Interviewer: The target is an ABM domain-containing protein from the fungal family Marasmiaceae, and the binder is a 120-residue nanobody, numbered sequentially rather than by an antibody scheme.

The target sequence is: MATLPETIKYVKGKFILIATVTAKEGKADELQKHLAAVREVANSSQEPGTLTYRTARGFGEESNKFVVVEEYENPAVLAHHASSAQYLALKESGVAAEISIALFDEFQ

The starting nanobody is: EVQLVESGGGLVQPGGSLRLSCTTSTSDFSELFFGWYRQAPGKQRELVASIGPSGSTSYADSMKGRFTISRDNARNTVFLEMNNLTTEDTAVYYCNALEIKEGLDVDKYWGQGTQVTVSS

This is the structural model for those sequences.
Amino acid sequence: MATLPETIKYVKGKFILIATVTAKEGKADELQKHLAAVREVANSSQEPGTLTYRTARGFGEESNKFVVVEEYENPAVLAHHASSAQYLALKESGVAAEISIALFDEFQ
Amino acid sequence: EVQLVESGGGLVQPGGSLRLSCTTSTSDFSELFFGWYRQAPGKQRELVASIGPSGSTSYADSMKGRFTISRDNARNTVFLEMNNLTTEDTAVYYCNALEIKEGLDVDKYWGQGTQVTVSS
């Protein structure tokens, strides 16, 4: 279960969200399919303001681990993304054992 | 458990302006994310603008510069100010409230919609 960090209250504009997801035993391929579906909608015109959504899977013994690199124009866009049917289907699938979320302000 | 009531729709000439309002009775107003959506006949509902608890906003590209979303936490009201309207803006406009719970659970609440018609 992912916990939205309390630091969300300090976000005033654009932010980066890094999610690390660990699949349940034997569920990594299913998790990958769900993450790909979420990525597709996140990068579509249905989600204006989702600026970056990239998914990656670990190598070798870490092939049950995934990272999602996300960027949003503001927290309301994140809330919109989290309401998508594809995200809800991922959540309801129960394929993730552990989800970790951290928020970052991109510097130049 | 969140009730949303839209108002301010109506008939307006091209180039005109309207201000939509969305009022809620919940005590949690300041913690909610709000959005305005619209749906034209035969089209899918689309996000127009959104605003978070901190006041941060986002707009669909075609609305930037013409539409402004705002919130008044003291009056539990969200506004959509629409300027330079065209017939392409004709649609039912819906207020939407989102609650982000720990773990990114999102409860969706919808208003009844208010009709905006842009016609000469």

Where does it sit?

Designer: Mainly against the target's helix from Pro75 to Ser83. The binder's CDR3 also reaches target Leu4, Tyr87 and Lys91, while CDR2 and the framework meet loops carrying Val11, Pro48, Glu73 and Asn74. Every structure and binding effect here is inferred by computation, not observed. The starting design is our reference until a variant beats it.

Interviewer: Do L98Y and D105E together make the nanobody bind better?

Designer: No, predicted binding stays about the same. In CDR3, Tyr98 keeps leucine's contact with target Ala79 and adds Ala76, while Glu105 loses the salt bridge that aspartate makes to target Lys91. A gain may offset a loss, but the pair can't be separated.

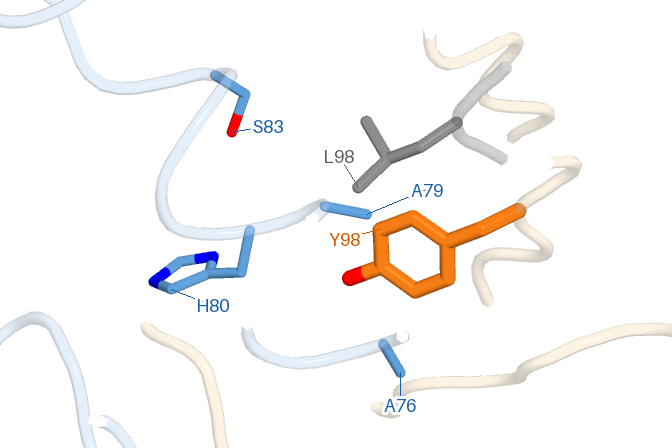
L98Y beside target Ala76, Ala79, His80 and Ser83, with the old side chain gray, the new one orange and the target's residues blue. These views use one predicted model apiece and draw its polar contacts as dashes; the text goes by what most predictions agree on, which may be fewer bonds.

Interviewer: Does I100F improve binding, or is it a liability?

Designer: Neither; it's predicted to be neutral. Both side chains at this CDR3 position rest against target Leu4 and Ala79, so the greasy patch seems to accept a ring without rewarding it.

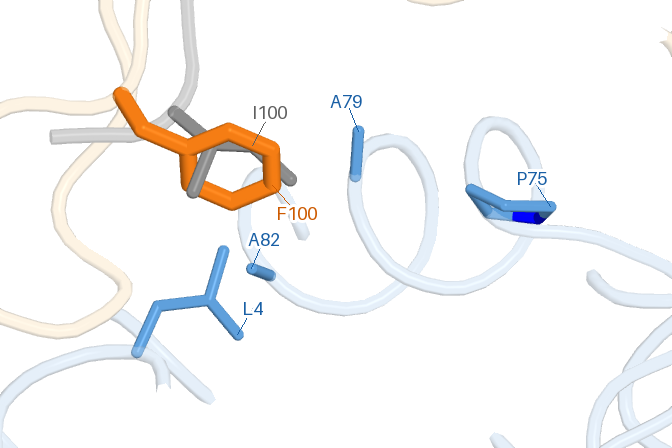
I100F with target Leu4, Pro75, Ala79 and Ala82.

Interviewer: How would you tag the variant with G52V and I100L: better, worse or a tie?

Designer: Worse, by prediction. In the reference, CDR2's Gly52 grazes target Ala76, and Ile100 meets target Leu4 and Ala79. The variant can't be placed reliably on the target. Valine may crowd a spot that suits glycine, though neither mutation is isolated.

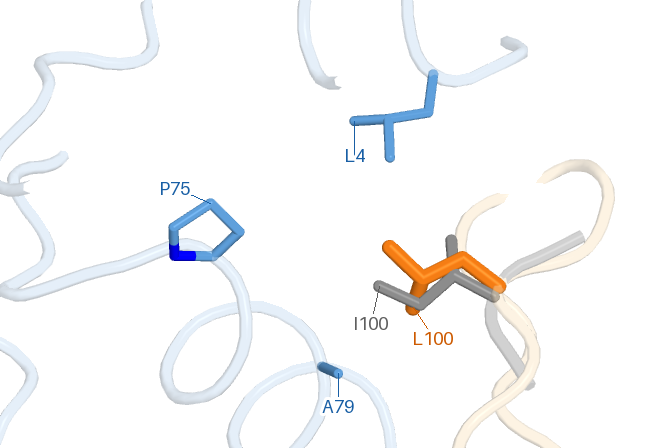
I100L with target Leu4, Pro75 and Ala79.

Interviewer: Would S58D disrupt binding?

Designer: Yes, binding is predicted to suffer. Ser58 in CDR2 hydrogen-bonds to target Glu73, and aspartate would put one negative charge beside another. Repulsion is a plausible cause, but the variant's position is too uncertain to confirm it.

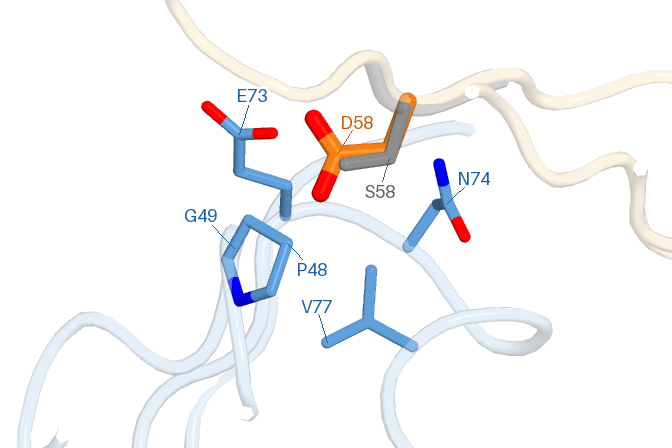
S58D laid onto the reference pose, with target Pro48, Gly49, Glu73, Asn74 and Val77.

Interviewer: Does L98R favour binding or disfavour it?

Designer: The prediction disfavours it. Leu98 lies against target Ala79, whose methyl group offers nothing to a charge. Arginine may be costly to bury there, although no dependable arrangement emerges to show its contacts.

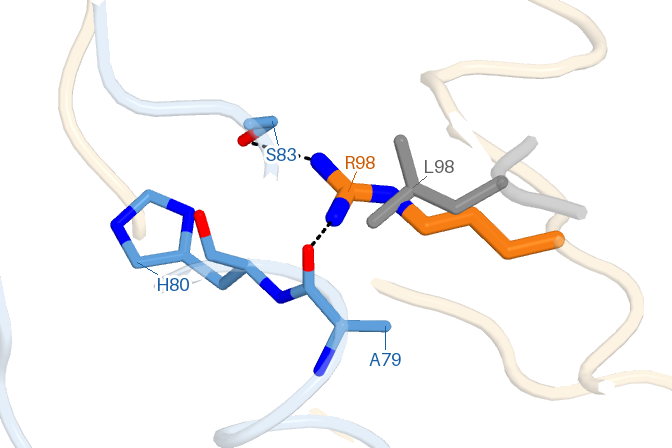
L98R with target Ala79, His80 and Ser83.

Interviewer: Does binding rise after P53L and L98M?

Designer: Yes, predicted binding rises sharply, and this becomes the reference. Met98 touches target Ala79 as leucine does, and neither residue at CDR2 position 53 holds a lasting contact. Nearby, however, binder Ser54 and Ser56 gain hydrogen bonds to the backbone of target Lys12, while Thr57 loses its bond to target Asn74. Removing proline's rigid ring may let the loop resettle, but this variant can't divide the credit.

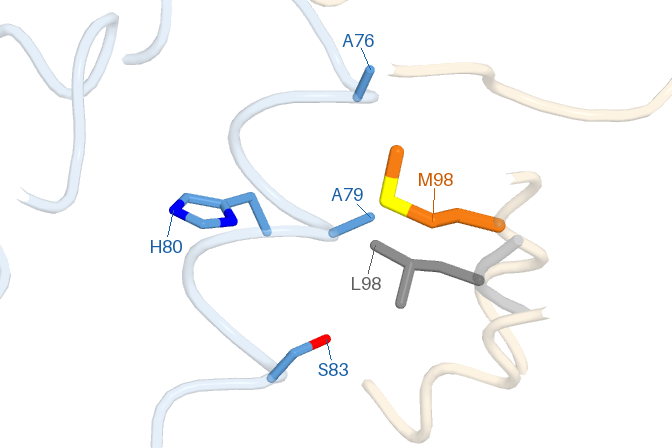
L98M with target Ala76, Ala79, His80 and Ser83.

Interviewer: Does S56N make it bind better?

Designer: No, it's predicted to bind worse. Asn56 keeps serine's hydrogen bonds to target Lys12 and Asn74 and adds packing around Lys12, Gly13 and Asn74. Binder Ser54 loses its bond to the Lys12 backbone, but the contacts don't clearly explain the decline.

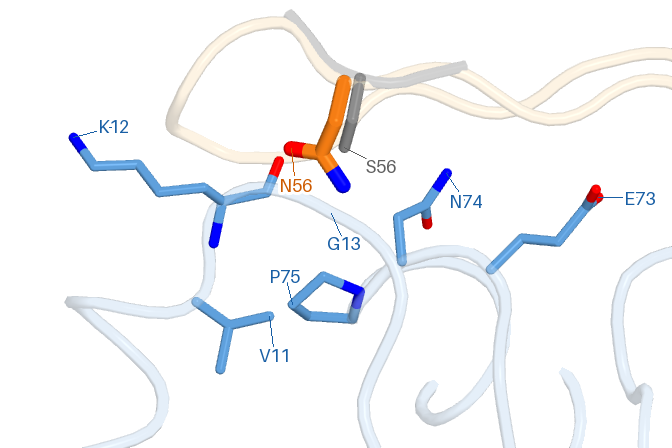
S56N with target Val11, Lys12, Gly13, Glu73, Asn74 and Pro75.

Interviewer: Is F33A an improvement or a liability?

Designer: It's a predicted liability. Phe33 in CDR1 covers target Pro75 and Ala76 at the start of the helix, whereas alanine reaches only Ala76. Binder Ile100 picks up Pro75 but lets go of target Leu4. The small side chain probably leaves this nonpolar surface poorly filled.

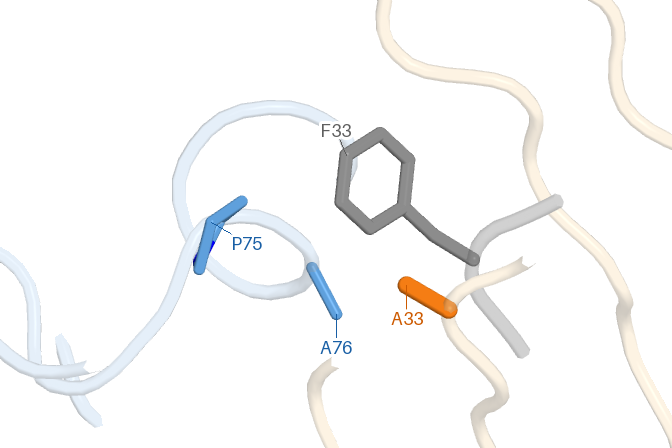
F33A with target Pro75 and Ala76.

Interviewer: And E31D: better, worse or a tie?

Designer: Better in the prediction, so it joins the reference. Glu31 in CDR1 has no stable partner, but Asp31 forms a salt bridge with target Lys9. Binder Leu53 now leans on Lys9 too, and Phe33 reaches target Ile8. The charge is unchanged, so the shorter side chain presumably positions it better.

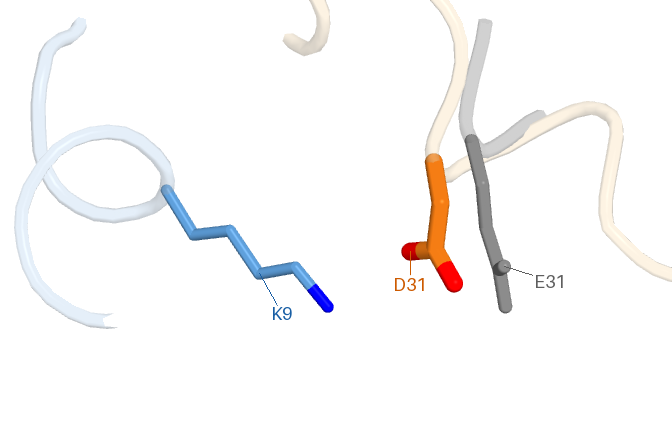
E31D with target Lys9.

Interviewer: Would K108N disrupt binding?

Designer: No, it enhances predicted binding and is carried forward. At the end of CDR3, lysine simply rests against target Ser83, while asparagine hydrogen-bonds to it. A short, neutral amide seems a better match for that hydroxyl. Binder Met98 also gains contact with target Ala76.

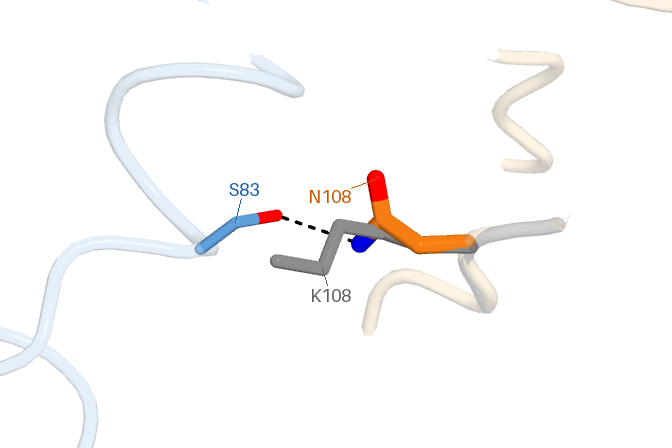
K108N with target Ser83.

Interviewer: Do M98L and E99L favour binding or disfavour it?

Designer: They strongly disfavour it in the model. Leu98 keeps target Ala79 but trades Ala76 for His80, and position 99 makes no consistent contact either way. In CDR2, Ser50 and Ser54 lose their hydrogen bonds to target Asn74 and Lys12. Methionine's flexibility may help seat the binder, but the lost glutamate could matter too.

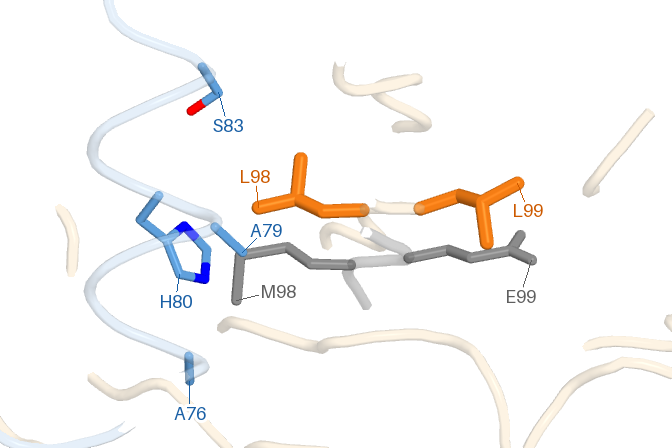
M98L and E99L with target Ala76, Ala79, His80 and Ser83.

Interviewer: Does binding rise after S50G and G52S?

Designer: No, predicted binding falls steeply. Gly50 lacks the hydroxyl that bonds to target Asn74. Ser52 presses against target Pro75 and Ala76, where glycine only brushes Asn74, and binder Ser54 switches from the backbone of target Lys12 to that of Val11. The missing bond, the added bulk or both may displace CDR2.

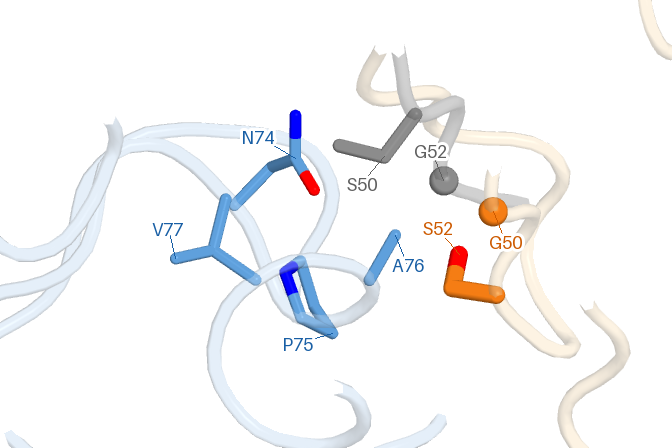
S50G and G52S with target Asn74, Pro75, Ala76 and Val77.

Interviewer: Does Y59F make it bind better?

Designer: No, computed binding is about level, so the reference stands. Either ring at this CDR2 position only skims target Pro48 and Glu73, which suggests the hydroxyl contributes little.

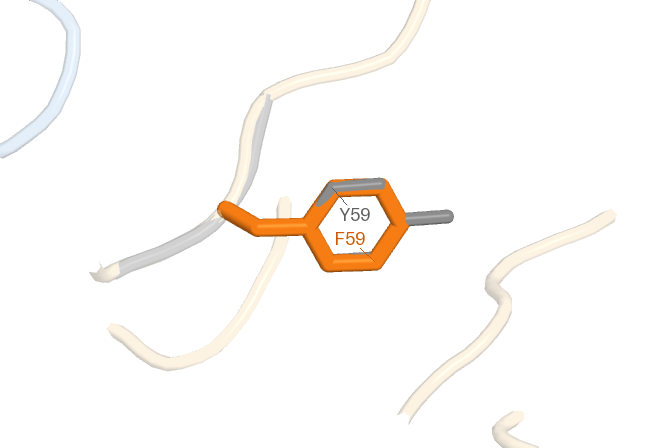
Y59F, with no target residue close enough to be drawn.

Interviewer: Does L53P help, or is it a liability?

Designer: It's a large predicted liability. Leu53 lies along target Lys9, and proline loses that contact. Binder Asp31's salt bridge to Lys9 goes too, as do Phe33's contact with target Ile8 and Ser50's bond to target Asn74. This reversal isolates leucine's value in the current reference, where it appears to support both CDR1 and CDR2.

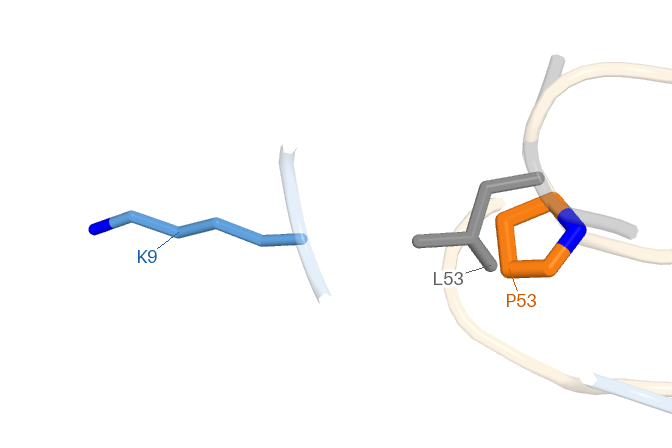
L53P with target Lys9.

Interviewer: Which tag does S54Q get: better, worse or a tie?

Designer: A predicted tie, so serine stays. Glutamine still touches target Lys12, but its hydrogen bond moves from the backbone of Lys12 to that of Lys9. One backbone partner apparently substitutes for another.

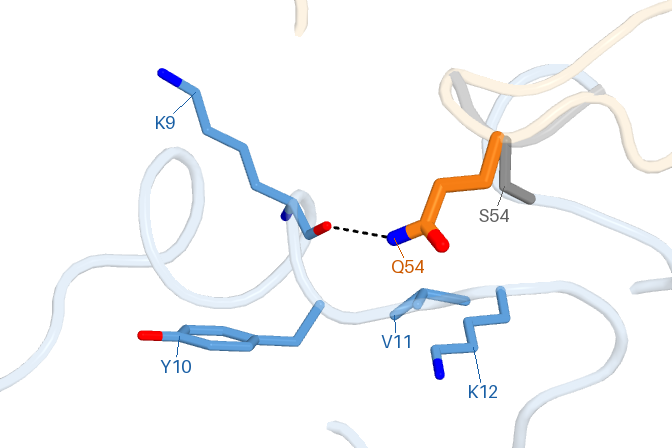
S54Q with target Lys9, Tyr10, Val11 and Lys12.

Interviewer: Would F33Y disrupt binding?

Designer: No, modelled binding looks undisturbed, and we keep phenylalanine. Tyrosine gives up target Ile8 but still covers Pro75 and Ala76. Taken with the alanine variant, that suggests covering those two is what counts.

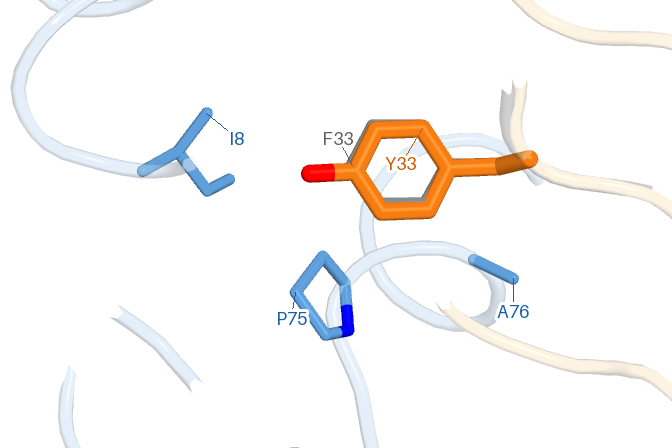
F33Y with target Ile8, Pro75 and Ala76.

Interviewer: Do I100S and K101L favour binding or disfavour it?

Designer: The prediction disfavours them heavily. Ser100 loses isoleucine's hold on target Leu4 and Ala79, while binder position 101 remains at the fringe, near Leu4. The contacts with target Ile8 and Lys9 also disappear. Putting a small polar residue on a hydrophobic patch is the likelier cause, though K101L may contribute.

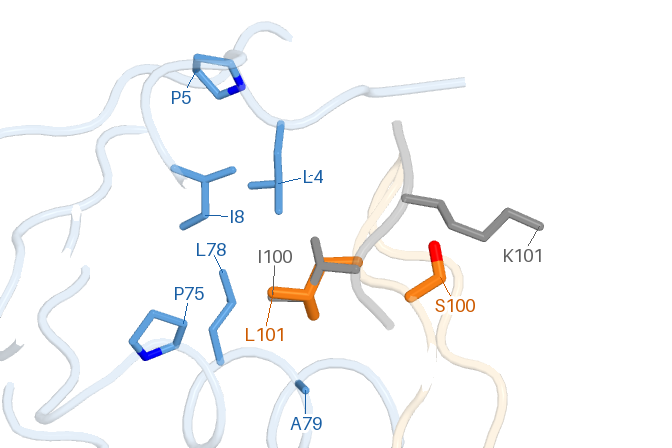
I100S and K101L with target Leu4, Pro5, Ile8, Pro75, Leu78 and Ala79.

Interviewer: Does binding rise after F33L and S56L?

Designer: No, predicted binding stays flat. Leu33 loses target Ile8 but retains Pro75 and Ala76. Leu56 keeps the main-chain bond to target Asn74 and packs against Lys12 and Gly13. Both binder serines' bonds to the Lys12 backbone vanish, so they seem replaceable, perhaps by the extra packing here and at binder Ile100.

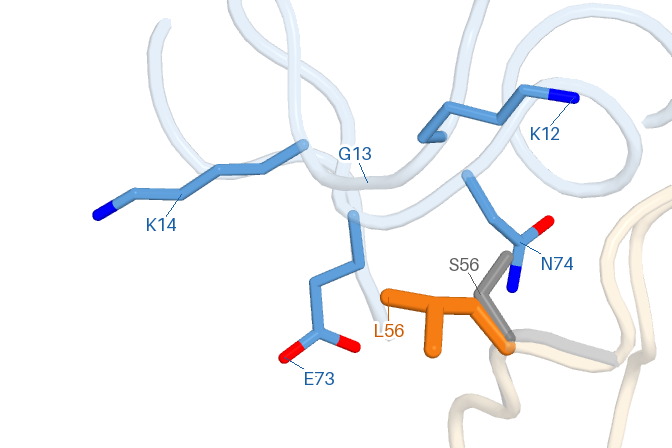
S56L with target Lys12, Gly13, Lys14, Glu73 and Asn74.

Interviewer: Which design comes out best overall?

Designer: The reference carrying E31D, P53L, L98M and K108N. It's predicted to bind far better than the start, with a confidently modelled interface.

Its sequence is: EVQLVESGGGLVQPGGSLRLSCTTSTSDFSDLFFGWYRQAPGKQRELVASIGLSGSTSYADSMKGRFTISRDNARNTVFLEMNNLTTEDTAVYYCNAMEIKEGLDVDNYWGQGTQVTVSS

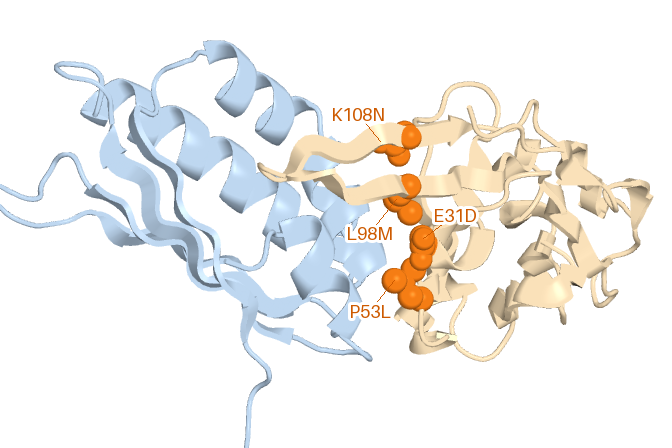
The whole final complex, with the target pale blue, the binder pale orange and the side chains that differ from the start as orange spheres.

Interviewer: So what does this target want from a binder?

Designer: The predictions favour nonpolar cover for its helix. That means a large side chain at binder position 33 over target Pro75 and Ala76, and isoleucine or phenylalanine at 100 against target Leu4 and Ala79. Methionine at 98 belongs to the best combination, though it's never varied alone. Binder Leu104, against target Leu4, Leu78 and Tyr87, and framework Tyr37 and Leu47, against target His80, also carry the interface but are untested.

Around that core, the predictions favour Asp31 and Leu53 at target Lys9, and short, neutral hydrogen-bonding residues: Asn108 for target Ser83, Ser58 for target Glu73 and probably Ser50 for target Asn74. Binder positions 54 and 59 tolerate the changes tried.

They argue against alanine at binder position 33, proline at 53, asparagine at 56, aspartate at 58 and arginine at 98. More tentatively, since the evidence comes from paired mutations, they also argue against enlarging Gly52 or making position 100 small and polar.